A binder for this site on phosphoribosyl-ATP pyrophosphatase from Clostridium tetani faces a mixed surface. Aliphatic and aromatic side chains on largely helical segments lie among acids and bases, so the binder must cover the oily groups while accommodating charges that are costly to take out of water. Here the binder is an antibody Fv. Every structure and binding effect described is computed, not measured.

Target: MEVNKLIEELVEVIKDRKNDIIFSYLFEEESDKILKKIGEKSSEVIIACKNASKEEQVHEISDLIYNLMVLMMKQNIEIENVIEELGKRRNMTLNKKSTKSVYPSIH

Starting Fv: VH: EVQLVQSGAEVKKPGESLKISCKGSGYTSTKFLVGWVRQMPGKGLEWMGIIYMENSDKRYSPSFQGQVTISADKSITTAYLQWSSLKASDTAMYYCARFLLEDGRVEYHWGQGTLVTVSS VL: DIVMTQTPLSSPVTLGQPASISCRSSQSLLDLLEDNQLYWLQQRPGQPPRLLIYEASNRDSGVPDRFSGSGAGTDFTLKISRVEAEDVGVYYCMQFFPTPVTFGGGTKVEIK

Predicted complex (target, then binder):
């Protein structure tokens, strides 16, 4: 299966489940839970990279990416928005006109 | 104590209409879902539909779409299940169940059931 | 629609012996927050259903610790470590997310 098709299928599953009546009314209040999961999964990636096999590292990285995709869907951020921002970064790096230390930690 | 109280048992003839109720007591909010479940004599559980009490947004099981009407009156915290023309095959126990989020988990509370008997 | 397949249909058990009930779903029950949205209900004779286990493995308040749930994804198990007379009834697995809500066919637990 092509990577693009897998991503498209995952996005569609997340969209369908987000729009379900039960999720809309009962789980909408779980935004803090998603944010806490991002922190936990980030820590698991760090631990795996220091102490675990490449296979375990891939697992933890995949978990973090998945939870970021859920967060983006909750916040109405399209994956295209993220890709566009990454494209800007590539262009800046190739030009070597600006290097910044960015800490994307939000409370 | 928070409770769901359903209306009493009904004995009806085919072709008659019926509206049964599921009243919540002890609540301070209408931000919860109420589902209706049928149990035919000696059979398992069948989901009929669900309604959000606050705004009456609702969904029906495909098997029950067009067969019943689910409604709510949030001012008295009551959900309803309604038939315009009963059939003998509607003879069953009908449960309401409340779903809400409590302490990060989904809480389930069931009414006591309403027995509906439809016979000639 | 998610199909819930429950086995066995009947589980006659000697008092004090264990019982094990299986539930298989046609699709993964893992929700967007990575919680398994699988619920176990108990229906004693003549009573409404009662929640036993939420999110596959967590006992509801007041449920004795002889009941345990396990499993993930599509395969789930309810176990009763030592069946007591009060455990007689029908047990259902349930999924409620996504809609439509669906139930397993039920497993009758009885004392032989």
């Amino acid at each position: 299966m092509e990577v693009n098709k897998l991503i498209e299928e995952l996005v569609e599953v997340i969209k369908d489940r987000k729009n379900d009546i039960i999720f809309s009314y009962l789980f909408e209040e779980e935004s803090d839970k998603i944010l806490k999961k991002i922190g936990e999964k980030s820590s698991e990636v760090i631990i795996a990279c220091k102490n675990a096999s490449k296979e375990e590292q891939v697992h933890e990285i995949s978990d973090l990416i998945y939870n970021l995709m859920v967060l983006m869907m909750k916040q109405n951020i399209e994956i295209e928005n993220v890709i566009e921002e990454l494209g800007k970064r590539r262009n800046m790096t190739l030009n070597k006109k600006s290097t910044k230390s960015v800490y994307p930690s939000i409370h | 104590e928070v409770q769901l109280v359903q209306s009493g048992a009904e004995v009806k003839k085919p072709g008659e209409s019926l509206k049964i109720s599921c009243k919540g007591s002890g609540y301070t909010s209408t931000k919860f879902l109420v589902g209706w479940v049928r149990q035919m004599p000696g059979k398992g559980l069948e989901w009929m539909g669900i309604i959000y009490m606050e705004n009456s947004d609702k969904r029906y099981s495909p098997s029950f779409q067009g067969q019943v009407t689910i409604s709510a009156d949030k001012s008295i915290t009551t959900a309803y299940l309604q038939w315009s023309s009963l059939k003998a095959s509607d003879t069953a126990m009908y449960y309401c169940a409340r779903f809400l989020l409590e302490d990060g988990r989904v809480e389930y509370h069931w009414g006591q059931g309403t027995l509906v008997t439809v016979s000639s | 629609d998610i199909v819930m397949t429950q086995t066995p249909l009947s589980s006659p058990v000697t008092l004090g012996q264990p019982a094990s009930i299986s539930c298989r779903s046609s699709q993964s029950l893992l929700d967007l927050l990575e919680d398994n949205q699988l619920y176990w209900l108990q229906q004693r004779p003549g009573q409404p259903p009662r929640l036993l286990i939420y999110e596959a493995s967590n006992r509801d308040s007041g449920v004795p610790d002889r009941f345990s749930g396990s499993g993930a994804g599509t395969d789930f198990t309810l176990k009763i470590s030592r069946v007591e007379a009060e455990d007689v009834g029908v047990y259902y697995c349930m999924q409620f997310f996504p809609t439509p809500v669906t139930f397993g066919g039920g497993t009758k637990v009885e004392i032989k």

Numbering runs sequentially along each chain. Binder residues are marked heavy-chain or light-chain, and all others belong to the target. Initially, heavy-chain L33 lies against I21, I22, Y25 and L26, light-chain L32 reaches I14 and F23, and light-chain D35 pairs with K33. Each mutant is made from the best design so far, called the parent.

## Mutant 1

Heavy-chain D to E at position 103, with light-chain F to Y at position 97 and T to S at position 99, versus the parent: predicted to be equivalent. Light-chain Y97 adds a hydrogen bond to the R17 backbone, while light-chain S99 still bonds to D20 but loses I22. These effects may cancel. Heavy-chain 103 has no steady contact either way, and the swaps are dropped.

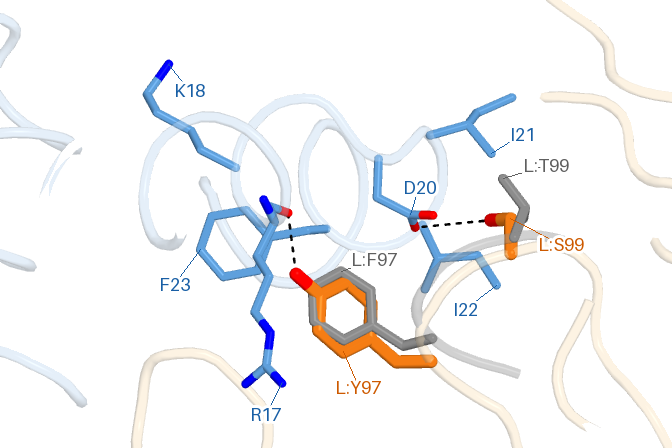
Light-chain F to Y at position 97 and T to S at position 99 near target R17, D20 and I22, with old side chains gray, new ones orange and target residues blue. Dashes in these pictures mark polar contacts in a single prediction; some don't hold up in repeat predictions, and the text doesn't count them.

## Mutant 2

The bottom line on heavy-chain T to D at position 30, K to T at position 58 and F to Y at position 99 is that predicted binding is unaffected. The original residues touch the target lightly at most. The mutant cannot be placed reliably, so its contacts offer no explanation, and the parent stays.

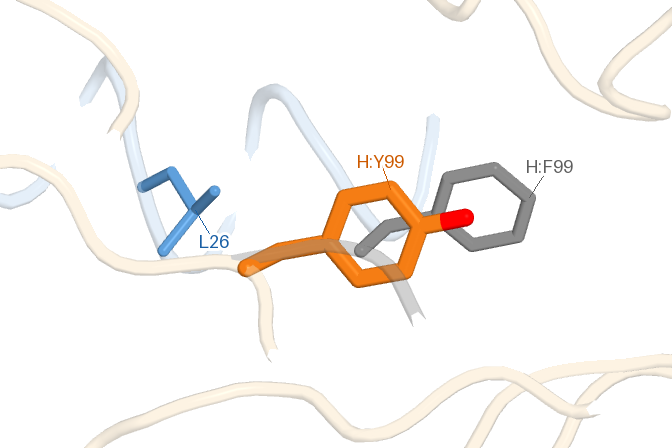
Heavy-chain F to Y at position 99 beside target L26.

## Mutant 3

Heavy-chain F to Y at position 99 and L to Y at position 101, with light-chain D to A at position 60, make for a better predicted binder. Heavy-chain 99 goes from grazing L26 to resting against Y25 and L26. Heavy-chain 101, formerly against E30 alone, now also covers Y25 and E29 and bonds to Y25 through its backbone. Y25 trades hydrogen bonds with heavy-chain N55 and D57 for one with the heavy-chain K31 backbone.

Light-chain 60 makes no steady contact, so fuller coverage around Y25 is a plausible cause, though no swap is isolated. All three pass into the new parent.

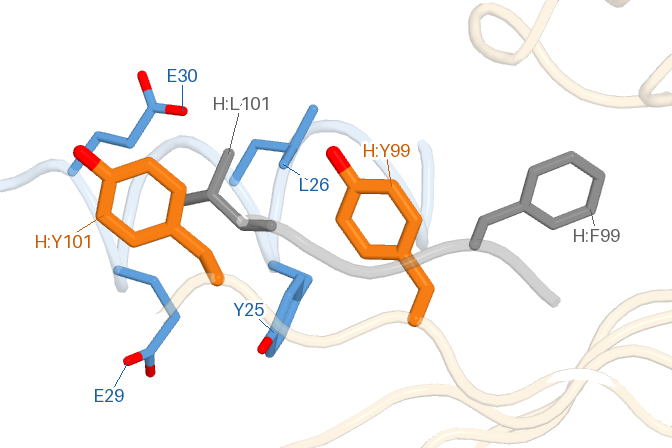
Heavy-chain F to Y at position 99 and L to Y at position 101 with target Y25, L26, E29 and E30.

## Mutant 4

The mutant with heavy-chain F to V at position 32 is predicted to bind about as well as the parent. Either side chain only brushes Y25, suggesting that the ring contributes little. The swap is not kept.

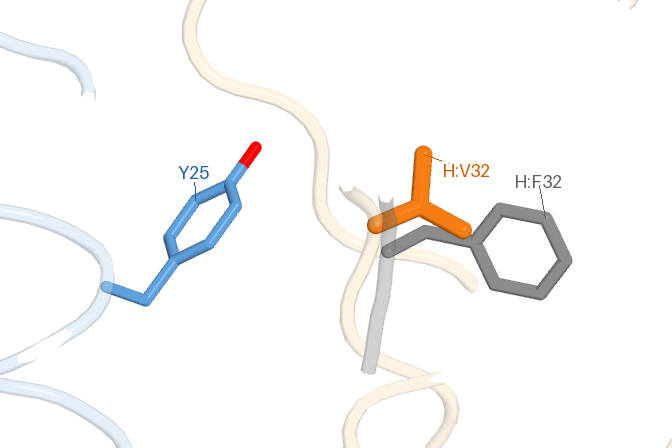
Heavy-chain F to V at position 32 near target Y25.

## Mutant 5

Heavy-chain L to K at position 100 and Y to L at position 101, versus the parent: slightly weaker in the model. The lysine gains a salt bridge to E29, but the leucine gives up the tyrosine's packing against Y25 and E29. The ion pair may not repay that lost surface. Neither swap is kept.

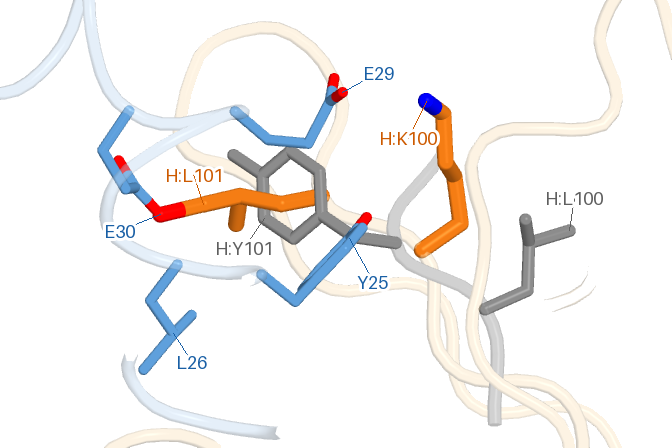
Heavy-chain L to K at position 100 and Y to L at position 101 with target Y25, E29 and E30.

## Mutant 6

For heavy-chain D to M at position 57, the computed verdict is essentially unaffected binding. Both residues lean on I21, and a greasier neighbor apparently adds little there. The aspartate stays.

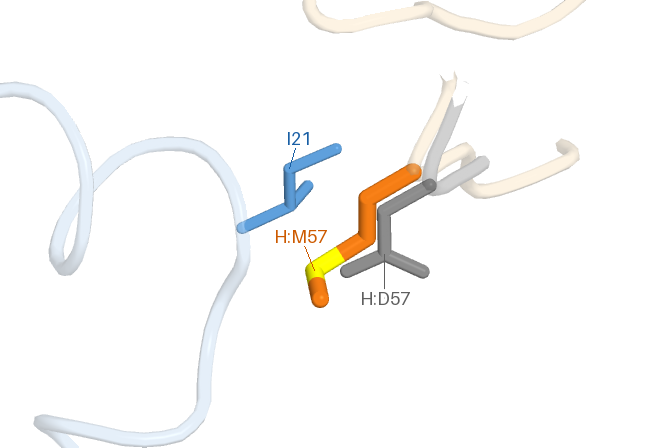
Heavy-chain D to M at position 57 beside target I21.

## Mutant 7

Against the target, light-chain P to Q at position 98 makes for a better predicted binder. Proline skims D20, and glutamine only skims R17, D20 and I22, so direct contacts do not explain the gain. Elsewhere, heavy-chain R59 bonds to the N19 backbone, light-chain L32 reaches V13, and heavy-chain L33 shifts from I22 to I21. Removing proline's backbone constraint may let the loops settle differently. This mutant becomes the parent.

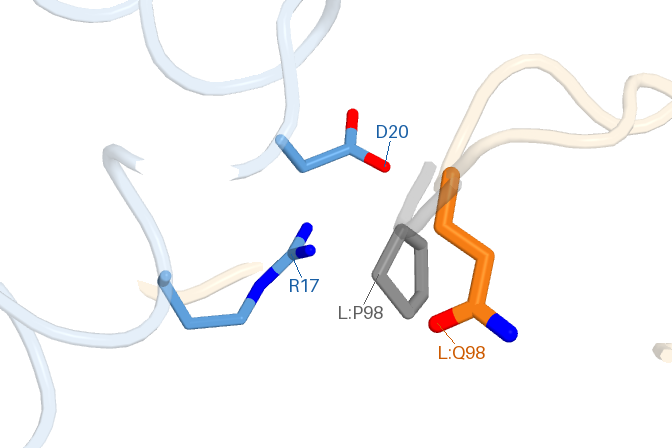
Light-chain P to Q at position 98 near target R17 and D20.

## Mutant 8

The mutant carrying heavy-chain Y to N at position 52 and Y to F at position 99, plus light-chain F to Y at position 97, is expected to bind about as well. Heavy-chain 52 exchanges Y25 for I21, while the other two positions keep their partners. Heavy-chain Y101 now lies against Y25, perhaps compensating. The parent stands.

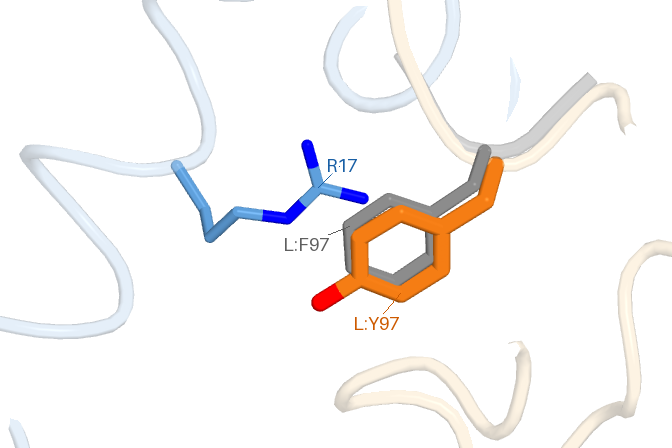
Light-chain F to Y at position 97 beside target R17.

## Mutant 9

Heavy-chain R to Q at position 59, with light-chain D to I at position 31 and F to W at position 97, versus the parent: predicted to be weaker. Each new residue adds contact, glutamine with D20 and the I21 backbone, isoleucine with F23 and L26, and tryptophan with F23. However, light-chain L32 loses V13, I14 and R17. New bulk around F23 may displace a more useful contact, and the swaps are discarded.

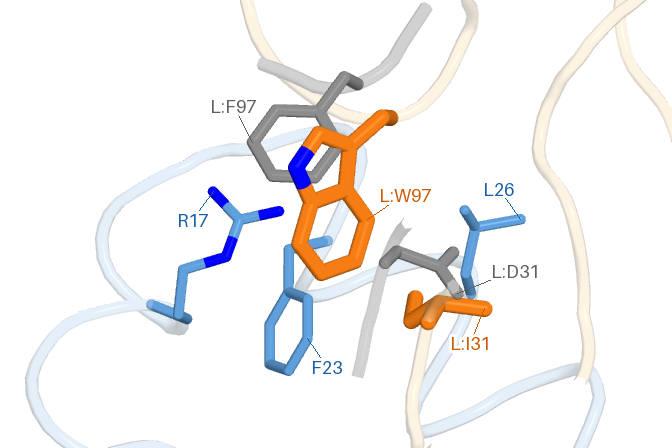
Light-chain D to I at position 31 and F to W at position 97 with target R17, F23 and L26.

## Mutant 10

The bottom line on heavy-chain Y to F at position 99 alone is that modelled binding is unaffected. Either ring sits against Y25 and L26, so the hydroxyl appears dispensable. The parent keeps its tyrosine.

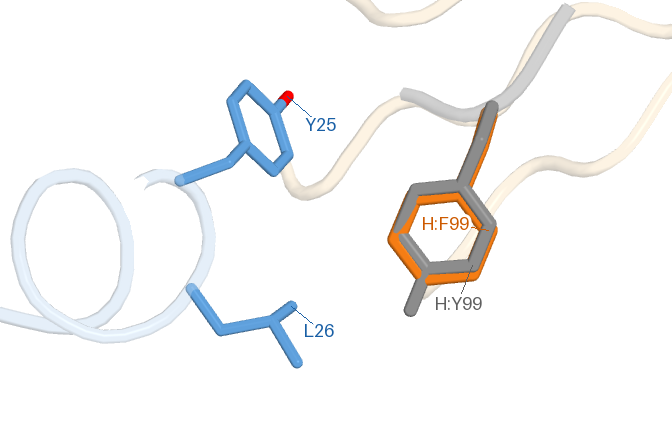
Heavy-chain Y to F at position 99 with target Y25 and L26.

## Mutant 11

Heavy-chain T to D at position 28, K to D at position 31 and Y to F at position 99 make for a worse predicted binder. Heavy-chain 31 keeps its backbone bond to Y25, but now puts an acid beside E29 where lysine lay. Repulsion is the likeliest cause, since heavy-chain 28 has no steady contact and the phenylalanine is neutral alone. The parent is retained.

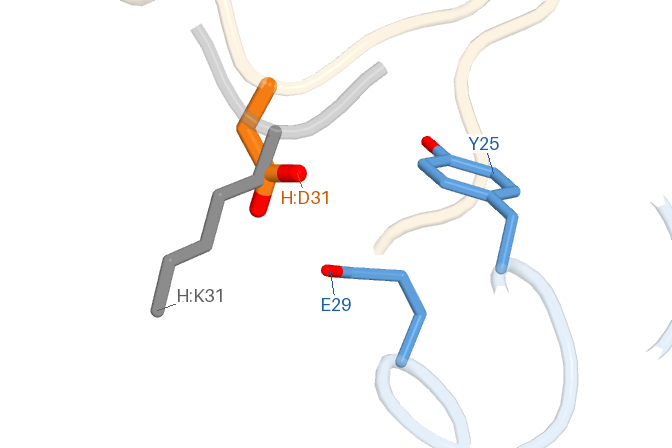
Heavy-chain K to D at position 31 near target Y25 and E29.

## Mutant 12

The mutant with light-chain E to F at position 34 and Q to D at position 98 is predicted to bind far worse. In the parent, light-chain E34 touches Y66 and hydrogen-bonds to N67, despite nearby D63. Phenylalanine cannot make that side-chain bond, and the new aspartate might repel D20. Both ideas are conjecture, because the mutant yields no trustworthy bound structure. It is set aside.

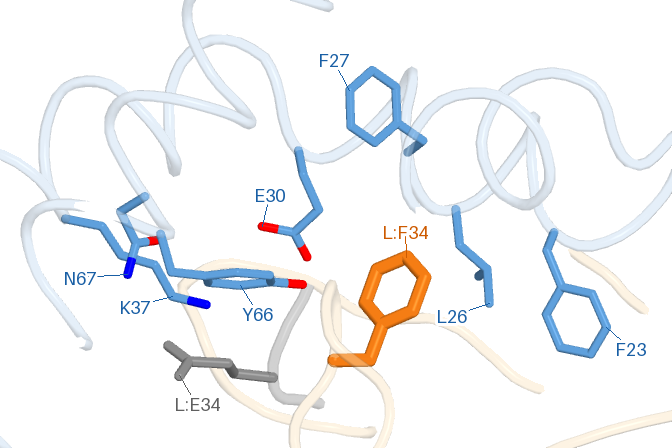
Light-chain E to F at position 34 with target residues including K37, Y66 and N67.

## Mutant 13

Heavy-chain D to L at position 57 and light-chain F to L at position 96, versus the parent: slightly weaker by prediction. The leucines keep the contacts with I21 and I22, respectively, but heavy-chain R59 loses its bond to N19. That loss or the missing ring could be responsible. Neither swap is kept.

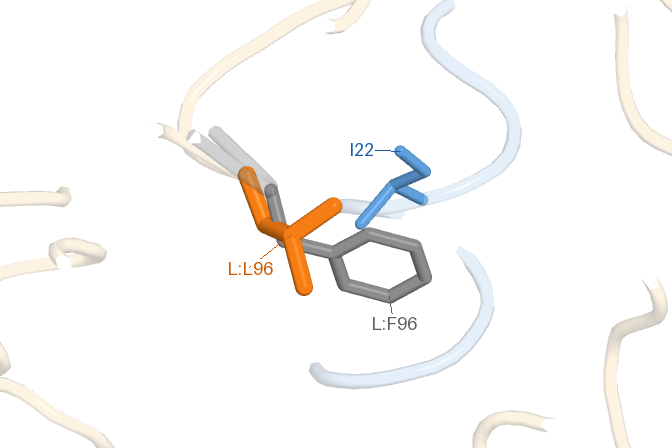
Light-chain F to L at position 96 beside target I22.

## Mutant 14

For heavy-chain Y to K at position 101, the computed verdict is poorer binding. Lysine keeps the backbone bond to Y25, touches L26 and forms a salt bridge with E30, but surrenders the ring's contacts with E29 and K33. Heavy-chain K31 also leaves E29, and light-chain L32 leaves V13 and I14. These losses seem to outweigh the charge match, so the parent stays.

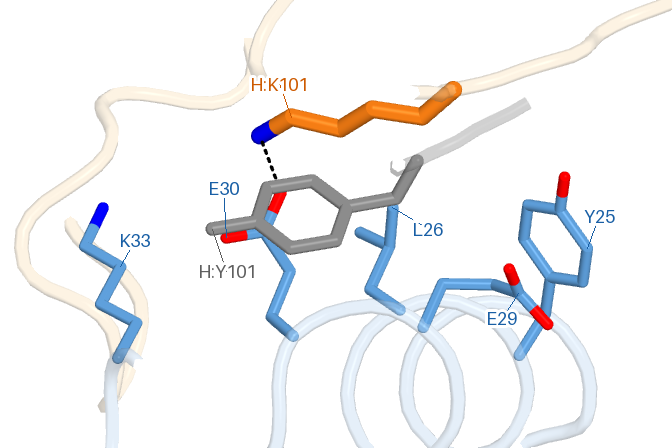
Heavy-chain Y to K at position 101 among target Y25, L26, E29, E30 and K33.

## Mutant 15

Heavy-chain Y to D at position 101 and light-chain F to Y at position 97 make for a slightly better predicted binder. The aspartate fits against Y25, L26, E29 and E30, despite sharing the charge of E30. Nearby, heavy-chain D103 gains hydrogen bonds to the backbones of E29 and S31.

Light-chain Y97 simply preserves the contacts with R17. The shorter heavy-chain residue may therefore help by letting its loop approach, although the swaps are not separated. Both enter the new parent.

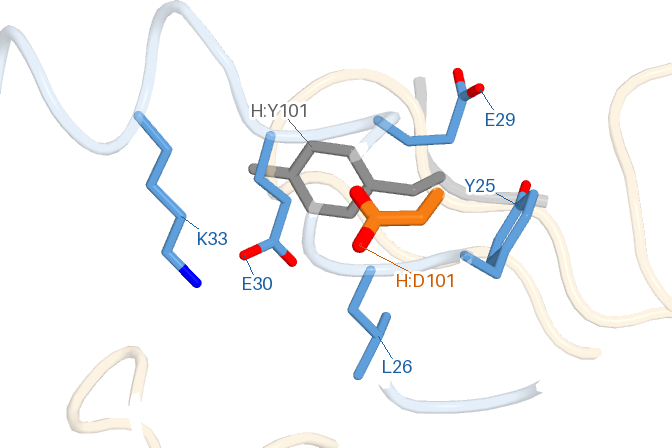
Heavy-chain Y to D at position 101 among target Y25, L26, E29, E30 and K33.

## Mutant 16

The mutant with heavy-chain D to K at position 101 is predicted to bind worse. Lysine again pairs with E30, but it also approaches the positive K33, and heavy-chain D103 loses its hold on E29, E30 and S31. The seating of the loop appears to matter more than the salt bridge. The aspartate stays.

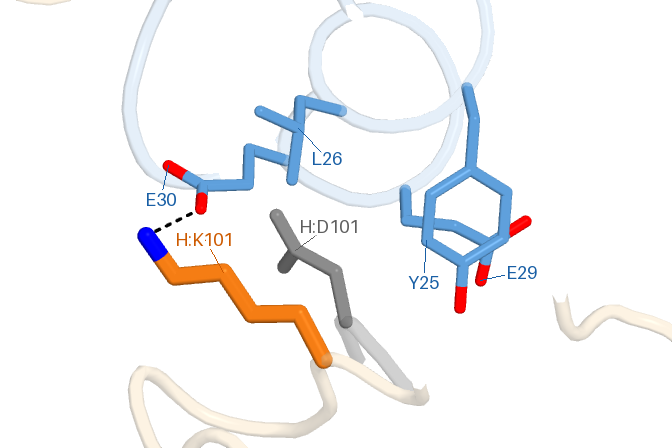
Heavy-chain D to K at position 101 with target Y25, L26, E29 and E30.

## Mutant 17

Heavy-chain Y to N at position 52 and D to G at position 103, versus the parent: weaker in the model. The asparagine again trades Y25 for I21. The aspartate's hydrogen bonds to the backbones of E29, S31, D32 and K33 give way to glycine backbone bonds with E30 and K36. Since the asparagine is tolerated in mutant 8, albeit in different company, the lost aspartate is the stronger suspect. Both swaps are dropped.

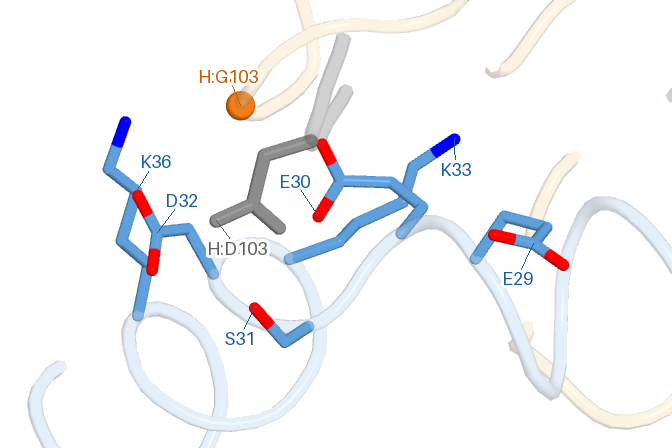
Heavy-chain D to G at position 103 near target E29 through K33 and K36.

## The resulting design

Mutant 15 is the best overall: VH: EVQLVQSGAEVKKPGESLKISCKGSGYTSTKFLVGWVRQMPGKGLEWMGIIYMENSDKRYSPSFQGQVTISADKSITTAYLQWSSLKASDTAMYYCARYLDEDGRVEYHWGQGTLVTVSS VL: DIVMTQTPLSSPVTLGQPASISCRSSQSLLDLLEDNQLYWLQQRPGQPPRLLIYEASNRASGVPDRFSGSGAGTDFTLKISRVEAEDVGVYYCMQFYQTPVTFGGGTKVEIK

Relative to the start, it carries heavy-chain F to Y at position 99 and L to D at position 101, and light-chain D to A at position 60, F to Y at position 97 and P to Q at position 98. It is predicted to bind far better than the starting Fv, with moderate confidence in the modelled interface.

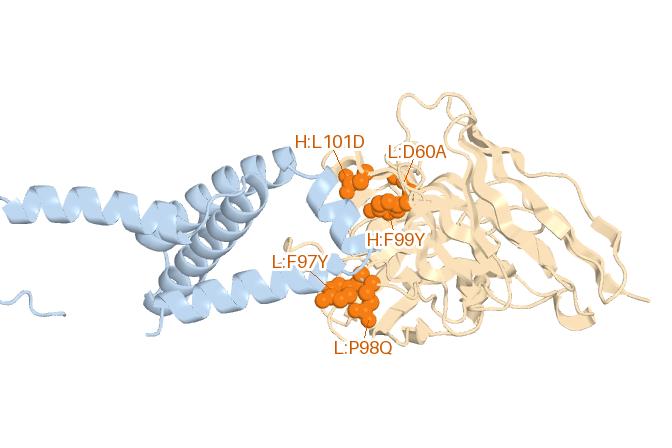
The final complex, with the target pale blue, the binder pale orange and side chains that differ from the start as orange spheres.

## What the target wants

The predictions favor nonpolar cover for the stretch from I21 to F27. Heavy-chain 99 serves as either F or Y against Y25 and L26, alongside heavy-chain L33 and Y52 and light-chain L33 and F96. Light-chain L32 extends that cover to V13 and I14, and F or Y at light-chain 97 lies against R17.

Around this patch, the favored design is polar. It has aspartates at heavy-chain 101 and 103, the latter bonding to target backbone, and heavy-chain K31 beside E29. Light-chain D35 pairs with K33 and K37, light-chain E34 bonds to N67, and light-chain T99 bonds to D20. Glutamine is preferred to proline at light-chain 98.

The predictions most clearly disfavor lysine at heavy-chain 101. Combined swaps also caution against acid at heavy-chain 31, glycine at heavy-chain 103, extra bulk around F23, and light-chain F34 together with light-chain D98. Here a new contact seems worth having only if the neighboring loops stay well seated.